# Minibinder variants against Internalin from Roseivirga

Target sequence, possibly a single domain of the protein: MKLPFFSKHSILAICAITLTFGCKNNDDSTPETVNIPDAKFERKLIDLGIDSDQTINQQLSISDALSVTSLNLTNYNEGTAITDLTGIEAFTNLTSLVVTNNMLTTIDVSKNTNLVNLNLLFNDLTSVEGLNAATQLRILNLSWNFLSTLSLDLPSLEVLNISENELQQVDVSKCLNLTSVLAKTNQLQTVDFSQNSKLSTLVLSDNQLEQIDLSNNSELEFLWISANKLEQLDISKLPKLHNLSTINNPNLGCIAIAQDQSVATLNKTENQQLMVGGC

Starting binder: MKFDFLKALKKEGYTAEGYDKVIKEFKKQAKKLSKFEQKQILMKNSKVLSLPYKKHPIPEETYLFI

All structures and binding outcomes here are computed predictions, not measurements.

## The F122/W144 patch and the strands around V159

Trial 1 is L42->A. In the starting binder, which is the first baseline, this helix 3 leucine rests against the target's F122 and W144. The variant ranks worse. Alanine still reaches both rings but probably covers less of them, and binder K27 loses its contact with W144.

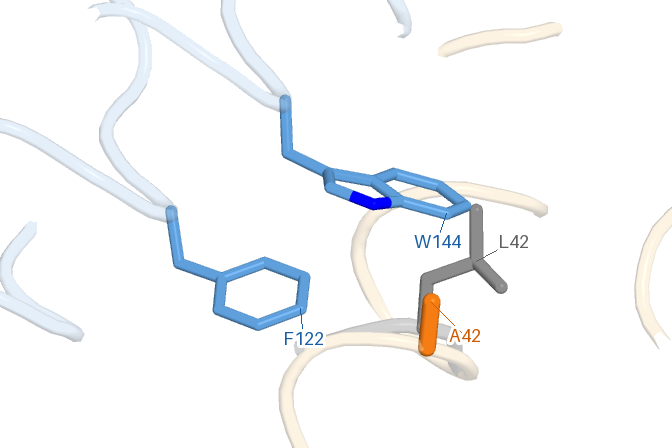
L42->A beside target F122 and W144, with the old binder laid onto the new pose (old side chain gray, new orange, target residues blue). These views use one predicted model apiece and draw its polar contacts as dashes; some don't hold up in repeat predictions, and the text doesn't count them.

Trial 2 makes T62->I in helix 4, where threonine lies against target V159. Predicted binding is unchanged. Isoleucine meets the same valine, and its extra hydrophobic bulk brings no evident benefit.

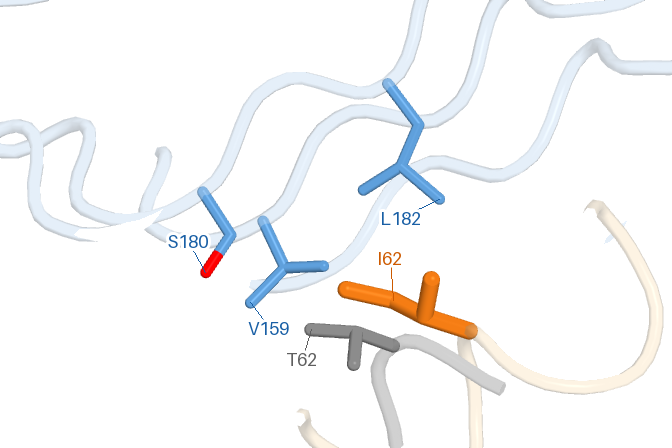
T62->I with target V159, S180 and L182.

Trial 3, P59->R, replaces a loop proline that only grazes target S180. It ranks level with the baseline. The arginine lands near the like charge of target R138, a cost perhaps offset by new packing of binder I58 and I66 against target L182 and F122, respectively.

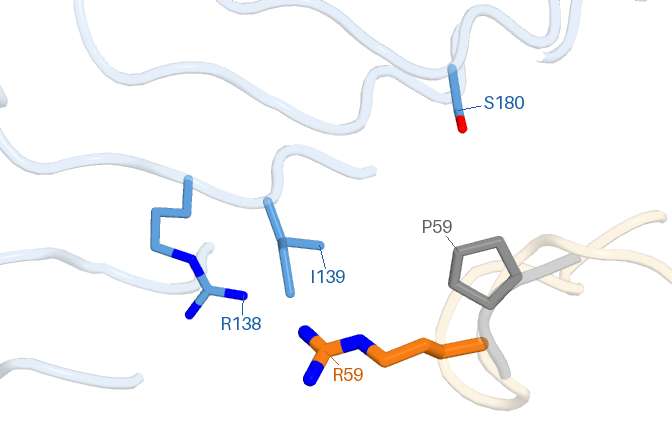
P59->R with target R138, I139 and S180.

## The Y76, N101 and F122 loops

Trial 4 is Q40->T in helix 3. The glutamine hydrogen-bonds to target N101 and to the backbone of target Y76. The variant outperforms the baseline in silico and replaces it. Threonine keeps only the N101 bond, while binder M43 gains contact with target T100. The shorter side chain may let the helix settle more closely against these loops.

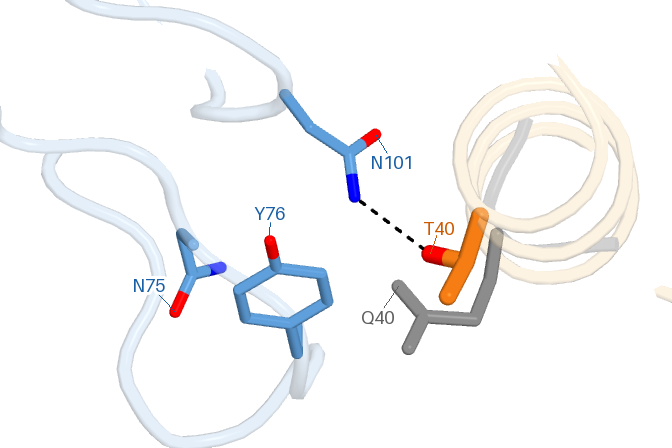
Q40->T with target N75, Y76 and N101.

Trial 5 combines T15->N + K39->G + T62->A. Binder T15, in a loop, brushes target W224, and T62 contacts target V159. K39, in helix 3, lies along target F122, hydrogen-bonds to the N123 backbone and forms a salt bridge with D124. The ranking stays about the same. All three new residues touch the target only lightly, but binder K35 takes over the N123 and D124 interactions, which may cover for the missing lysine.

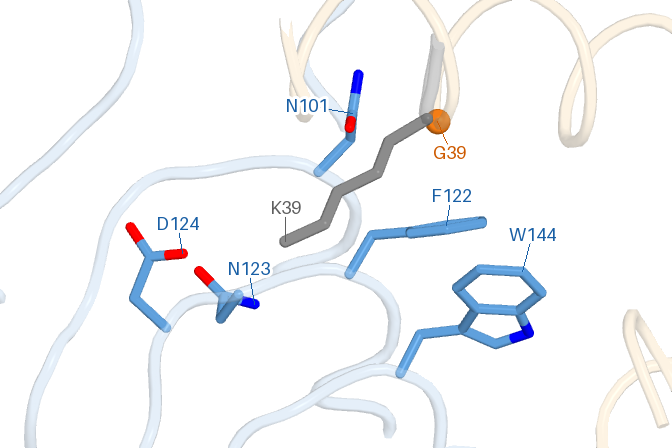
K39->G with target N101, F122, N123, D124 and W144.

Trial 6 is E17->R + F36->P + M43->V. In helix 2, E17 hydrogen-bonds to target S226, S245 and N267 and touches I247. In helix 3, F36 covers target Y76, N77, E78, N101 and M103, while M43 sits among target T74, Y76, T100, N101 and F122. Predicted binding is sharply reduced, and the binder can no longer be placed reliably. Proline may distort the helix, valine may underfill its site and arginine reverses a charge, but their effects cannot be separated.

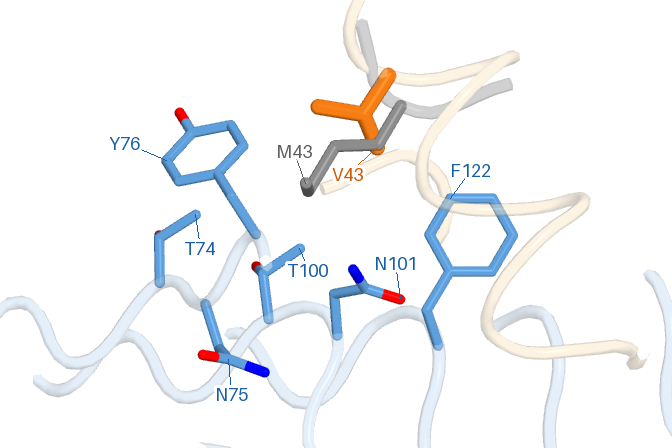
M43->V near target Y76, T100, N101 and F122, with the variant laid onto the earlier pose.

Trial 7 brings K39->A + P59->L + E61->Y. Beforehand, K39 engages target F122, N123 and D124, P59 touches target V159, and E61 in helix 4 meets target I139. The variant performs like the baseline in silico. In a shifted pose, A39 retains F122, L59 reaches I139 and Y61 finds no lasting partner. Binder K35 again pairs with D124, plausibly compensating.

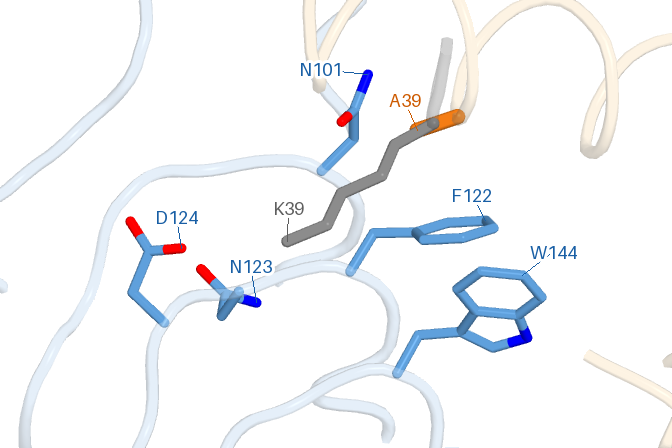
K39->A with target N101, F122, N123, D124 and W144.

Trial 8, K44->W, changes a helix 3 lysine that leans on target Y76. Predicted binding holds steady. Tryptophan contacts the same tyrosine and nothing more, so the large ring seems to add little.

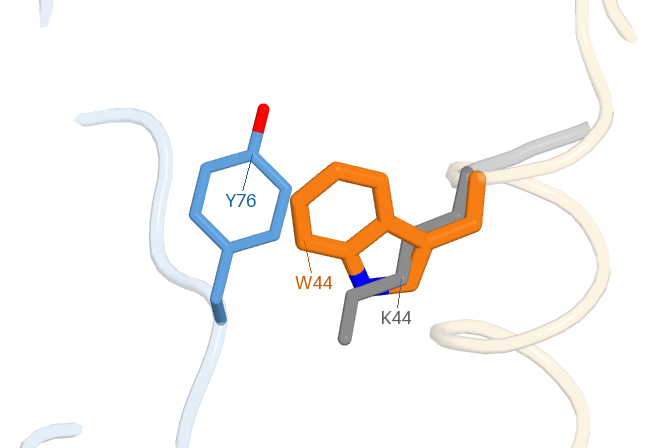
K44->W beside target Y76.

Trial 9 makes M43->L, at the methionine surrounded by target T74, Y76, T100, N101 and F122. This variant is expected to be a stronger binder and becomes the baseline. Leucine keeps all those neighbours except T74. The pose shifts, bringing binder Y19 and L51 onto target W224 and binder Y53 onto target F222. Leucine's similar size and lower flexibility may suit the site, though the distant rearrangement could also contribute.

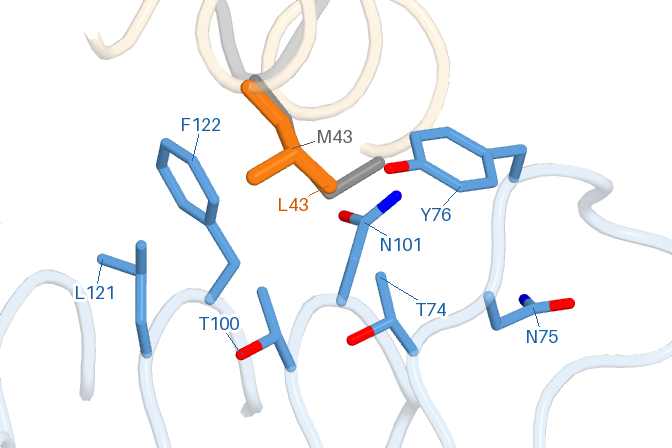
M43->L among target T74, Y76, T100, N101 and F122.

Trial 10 is S34->T + F36->E + L43->F. Loop residue S34 skims target E78, F36 spans the target patch around E78 and M103, and L43 occupies the site between target Y76 and F122. The variant ranks far worse. The pose moves, T34 has no stable contact, and E36 sits near the like charge of target D124. F43 keeps leucine's partners and adds target T74. Trading aromatic packing for repulsion at position 36 is a plausible cause, although the bulk of F43 may matter too.

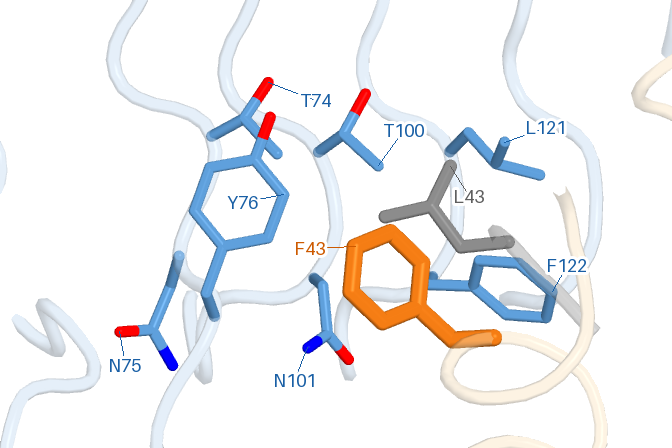
L43->F among target T74, Y76, T100, N101 and F122.

## The binder's C-terminal segment and helix 3

Trial 11, P57->G, alters a loop proline with no persistent target contact. Predicted binding is unchanged. Glycine brushes target I139, and binder T62 and Y63 gain hydrogen bonds to target N161 and S180, respectively. Binder E17 loses its bonds to target S226 and S245, so gains and losses may cancel.

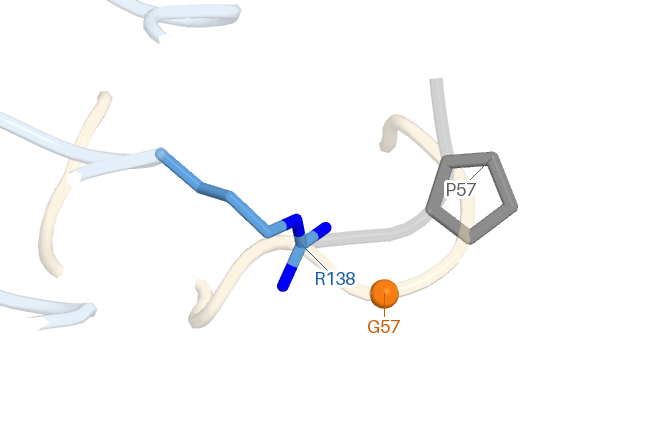
P57->G with target R138.

Trial 12 combines L43->G + L51->I + E61->T. L43 nestles among target Y76, T100, N101 and F122. Further along helix 3, L51 contacts target F222 and W224, while E61 just reaches target N119. The variant underperforms severely in silico, with no dependable bound arrangement. Glycine would empty the leucine's site and could loosen the helix, but the other substitutions may share the blame.

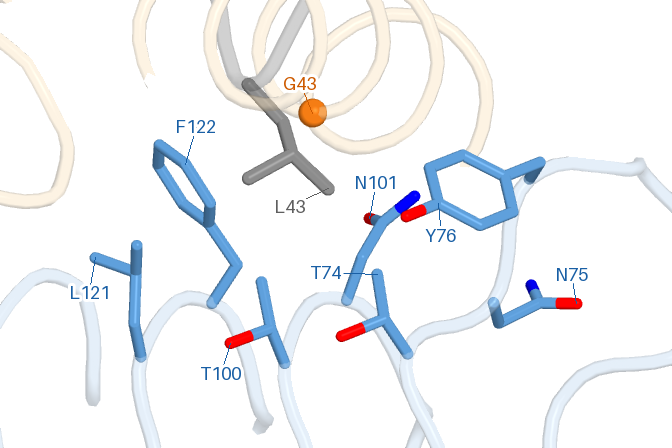
L43->G among target Y76, T100, N101 and F122.

Trial 13 is I66->D, at the binder's last residue, which lies against target W224. The result is expected to be a weaker binder. The pose shifts, aspartate only grazes target N119, and binder Y19 and L51 leave W224 as Y53 returns to it. A charged side chain is probably a poor replacement for a hydrophobic one against this ring.

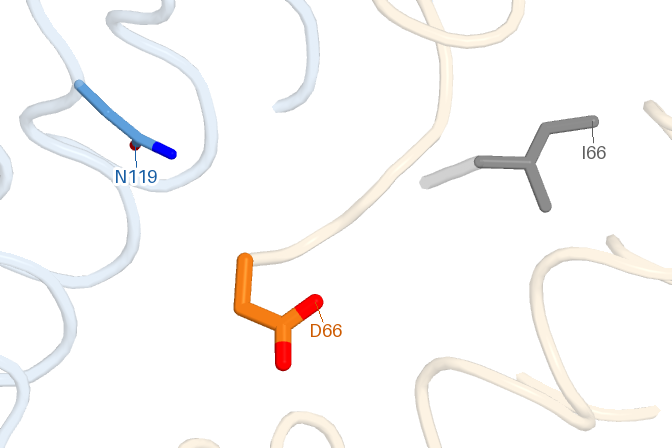
I66->D near target N119, with the old binder laid onto the new pose.

Trial 14 makes L43->P alone, replacing the leucine that contacts target Y76, T100, N101 and F122. It ranks far worse, and the prediction gives no trustworthy placement. Proline lacks both leucine's reach and a backbone NH, so it likely harms the packing and helix 3 together.

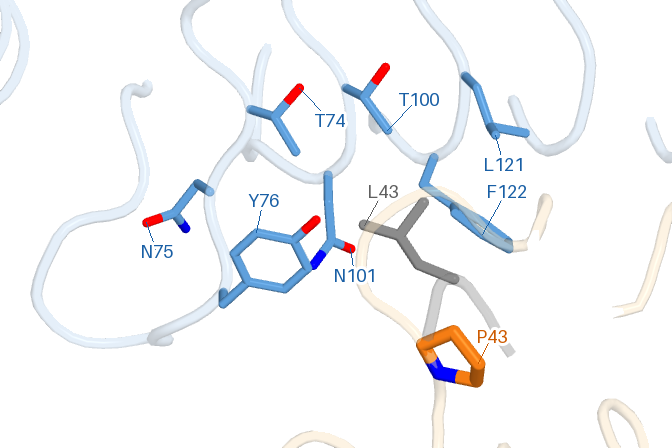
L43->P near target Y76, T100, N101 and F122, with the variant laid onto the earlier pose.

Trial 15 is H56->S + P57->G + L64->K. H56, at the end of helix 3, lightly touches target T179 and S200. P57 has no regular partner, and L64 in helix 4 rests on target L182. Predicted binding is improved, and all three substitutions enter the baseline. In the new pose, S56 contacts target W224, G57 skims target F222 and K64 makes no sustained contact. Binder Y53 moves onto target L182 and W224, and binder Y19 onto target K184. P57->G alone is neutral in trial 11, so the gain presumably needs at least one of the other substitutions.

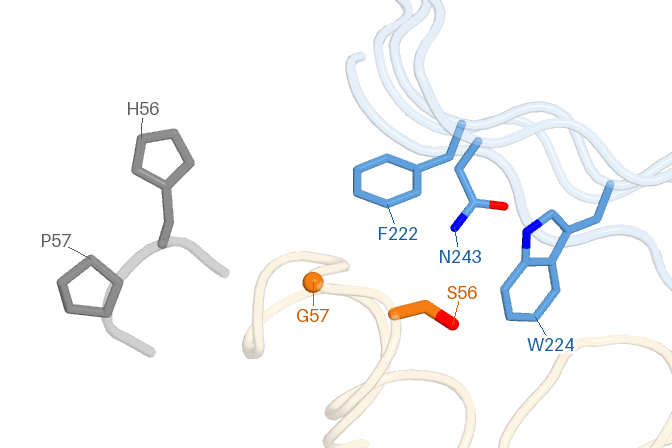
H56->S + P57->G near target F222, W224 and N243, with the old binder laid onto the new pose.

## The charged edges at E78 and R138

Trial 16, S34->G, removes a loop serine in slight contact with target E78. The variant ranks alongside the baseline. Glycine has no consistent contact, which suggests the serine contributes little.

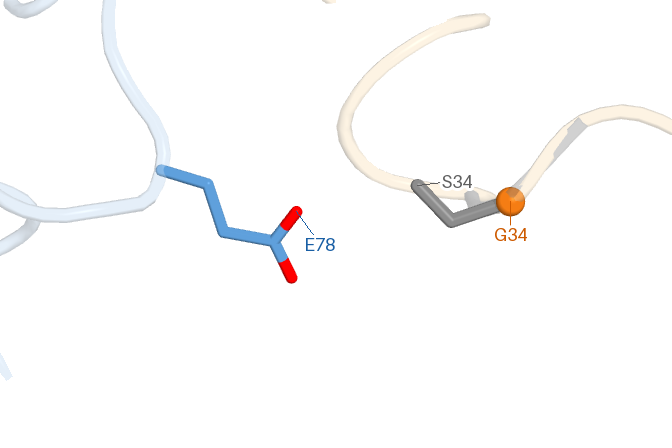
S34->G beside target E78.

Trial 17 is E61->R. The glutamate forms a salt bridge with target R138, touches I139 and lies near the like charge of E158. Predicted binding is unchanged. Arginine pairs with target E158, contacts V159 and hydrogen-bonds to T179, but now faces the like charge of R138. Either charge apparently meets both attraction and repulsion here.

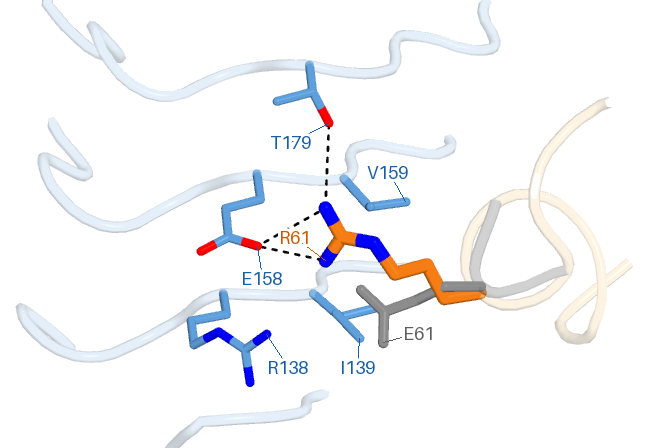
E61->R with target R138, I139, E158, V159 and T179.

## The whole interface

The best design is that of trial 15, carrying Q40->T + M43->L + H56->S + P57->G + L64->K. It ranks far better than the start, and its interface is predicted with confidence.

Final binder: MKFDFLKALKKEGYTAEGYDKVIKEFKKQAKKLSKFEQKTILLKNSKVLSLPYKKSGIPEETYKFI

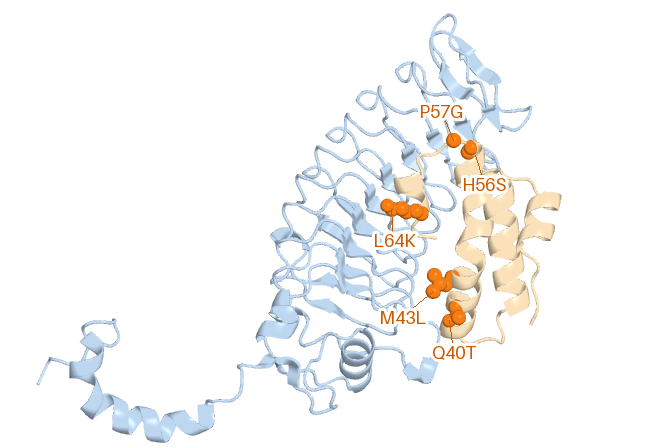
The final complex, with the target pale blue, the binder pale orange and side chains that differ from the start as orange spheres.

The predictions favor a binder whose helix 3 fits closely against the target's Y76, N101 and F122 loops. The clearest preferences, each from a single substitution, are threonine over glutamine at 40, leucine over alanine at 42, and leucine over methionine or proline at 43. An aromatic residue at 36 looks worth keeping, though it is only replaced in combinations. A lysine facing target D124 persists across comparable designs and can apparently come from position 39 or 35.

Across the target's strands, the best model places binder A16, Y53, S56 and I58 around target W224. Helix 2 adds polar links, with binder E17, D20 and K27 meeting target N267, K184 and E164, respectively. These roles rest on modelled contacts rather than isolated substitutions.

Extra bulk at binder positions 44 or 62 and arginine at 59 or 61 bring no predicted gain. The predictions disfavor proline within the contact face of helix 3, trimming its central leucines, and acidic residues in place of hydrophobic contacts, as at 66 and possibly 36.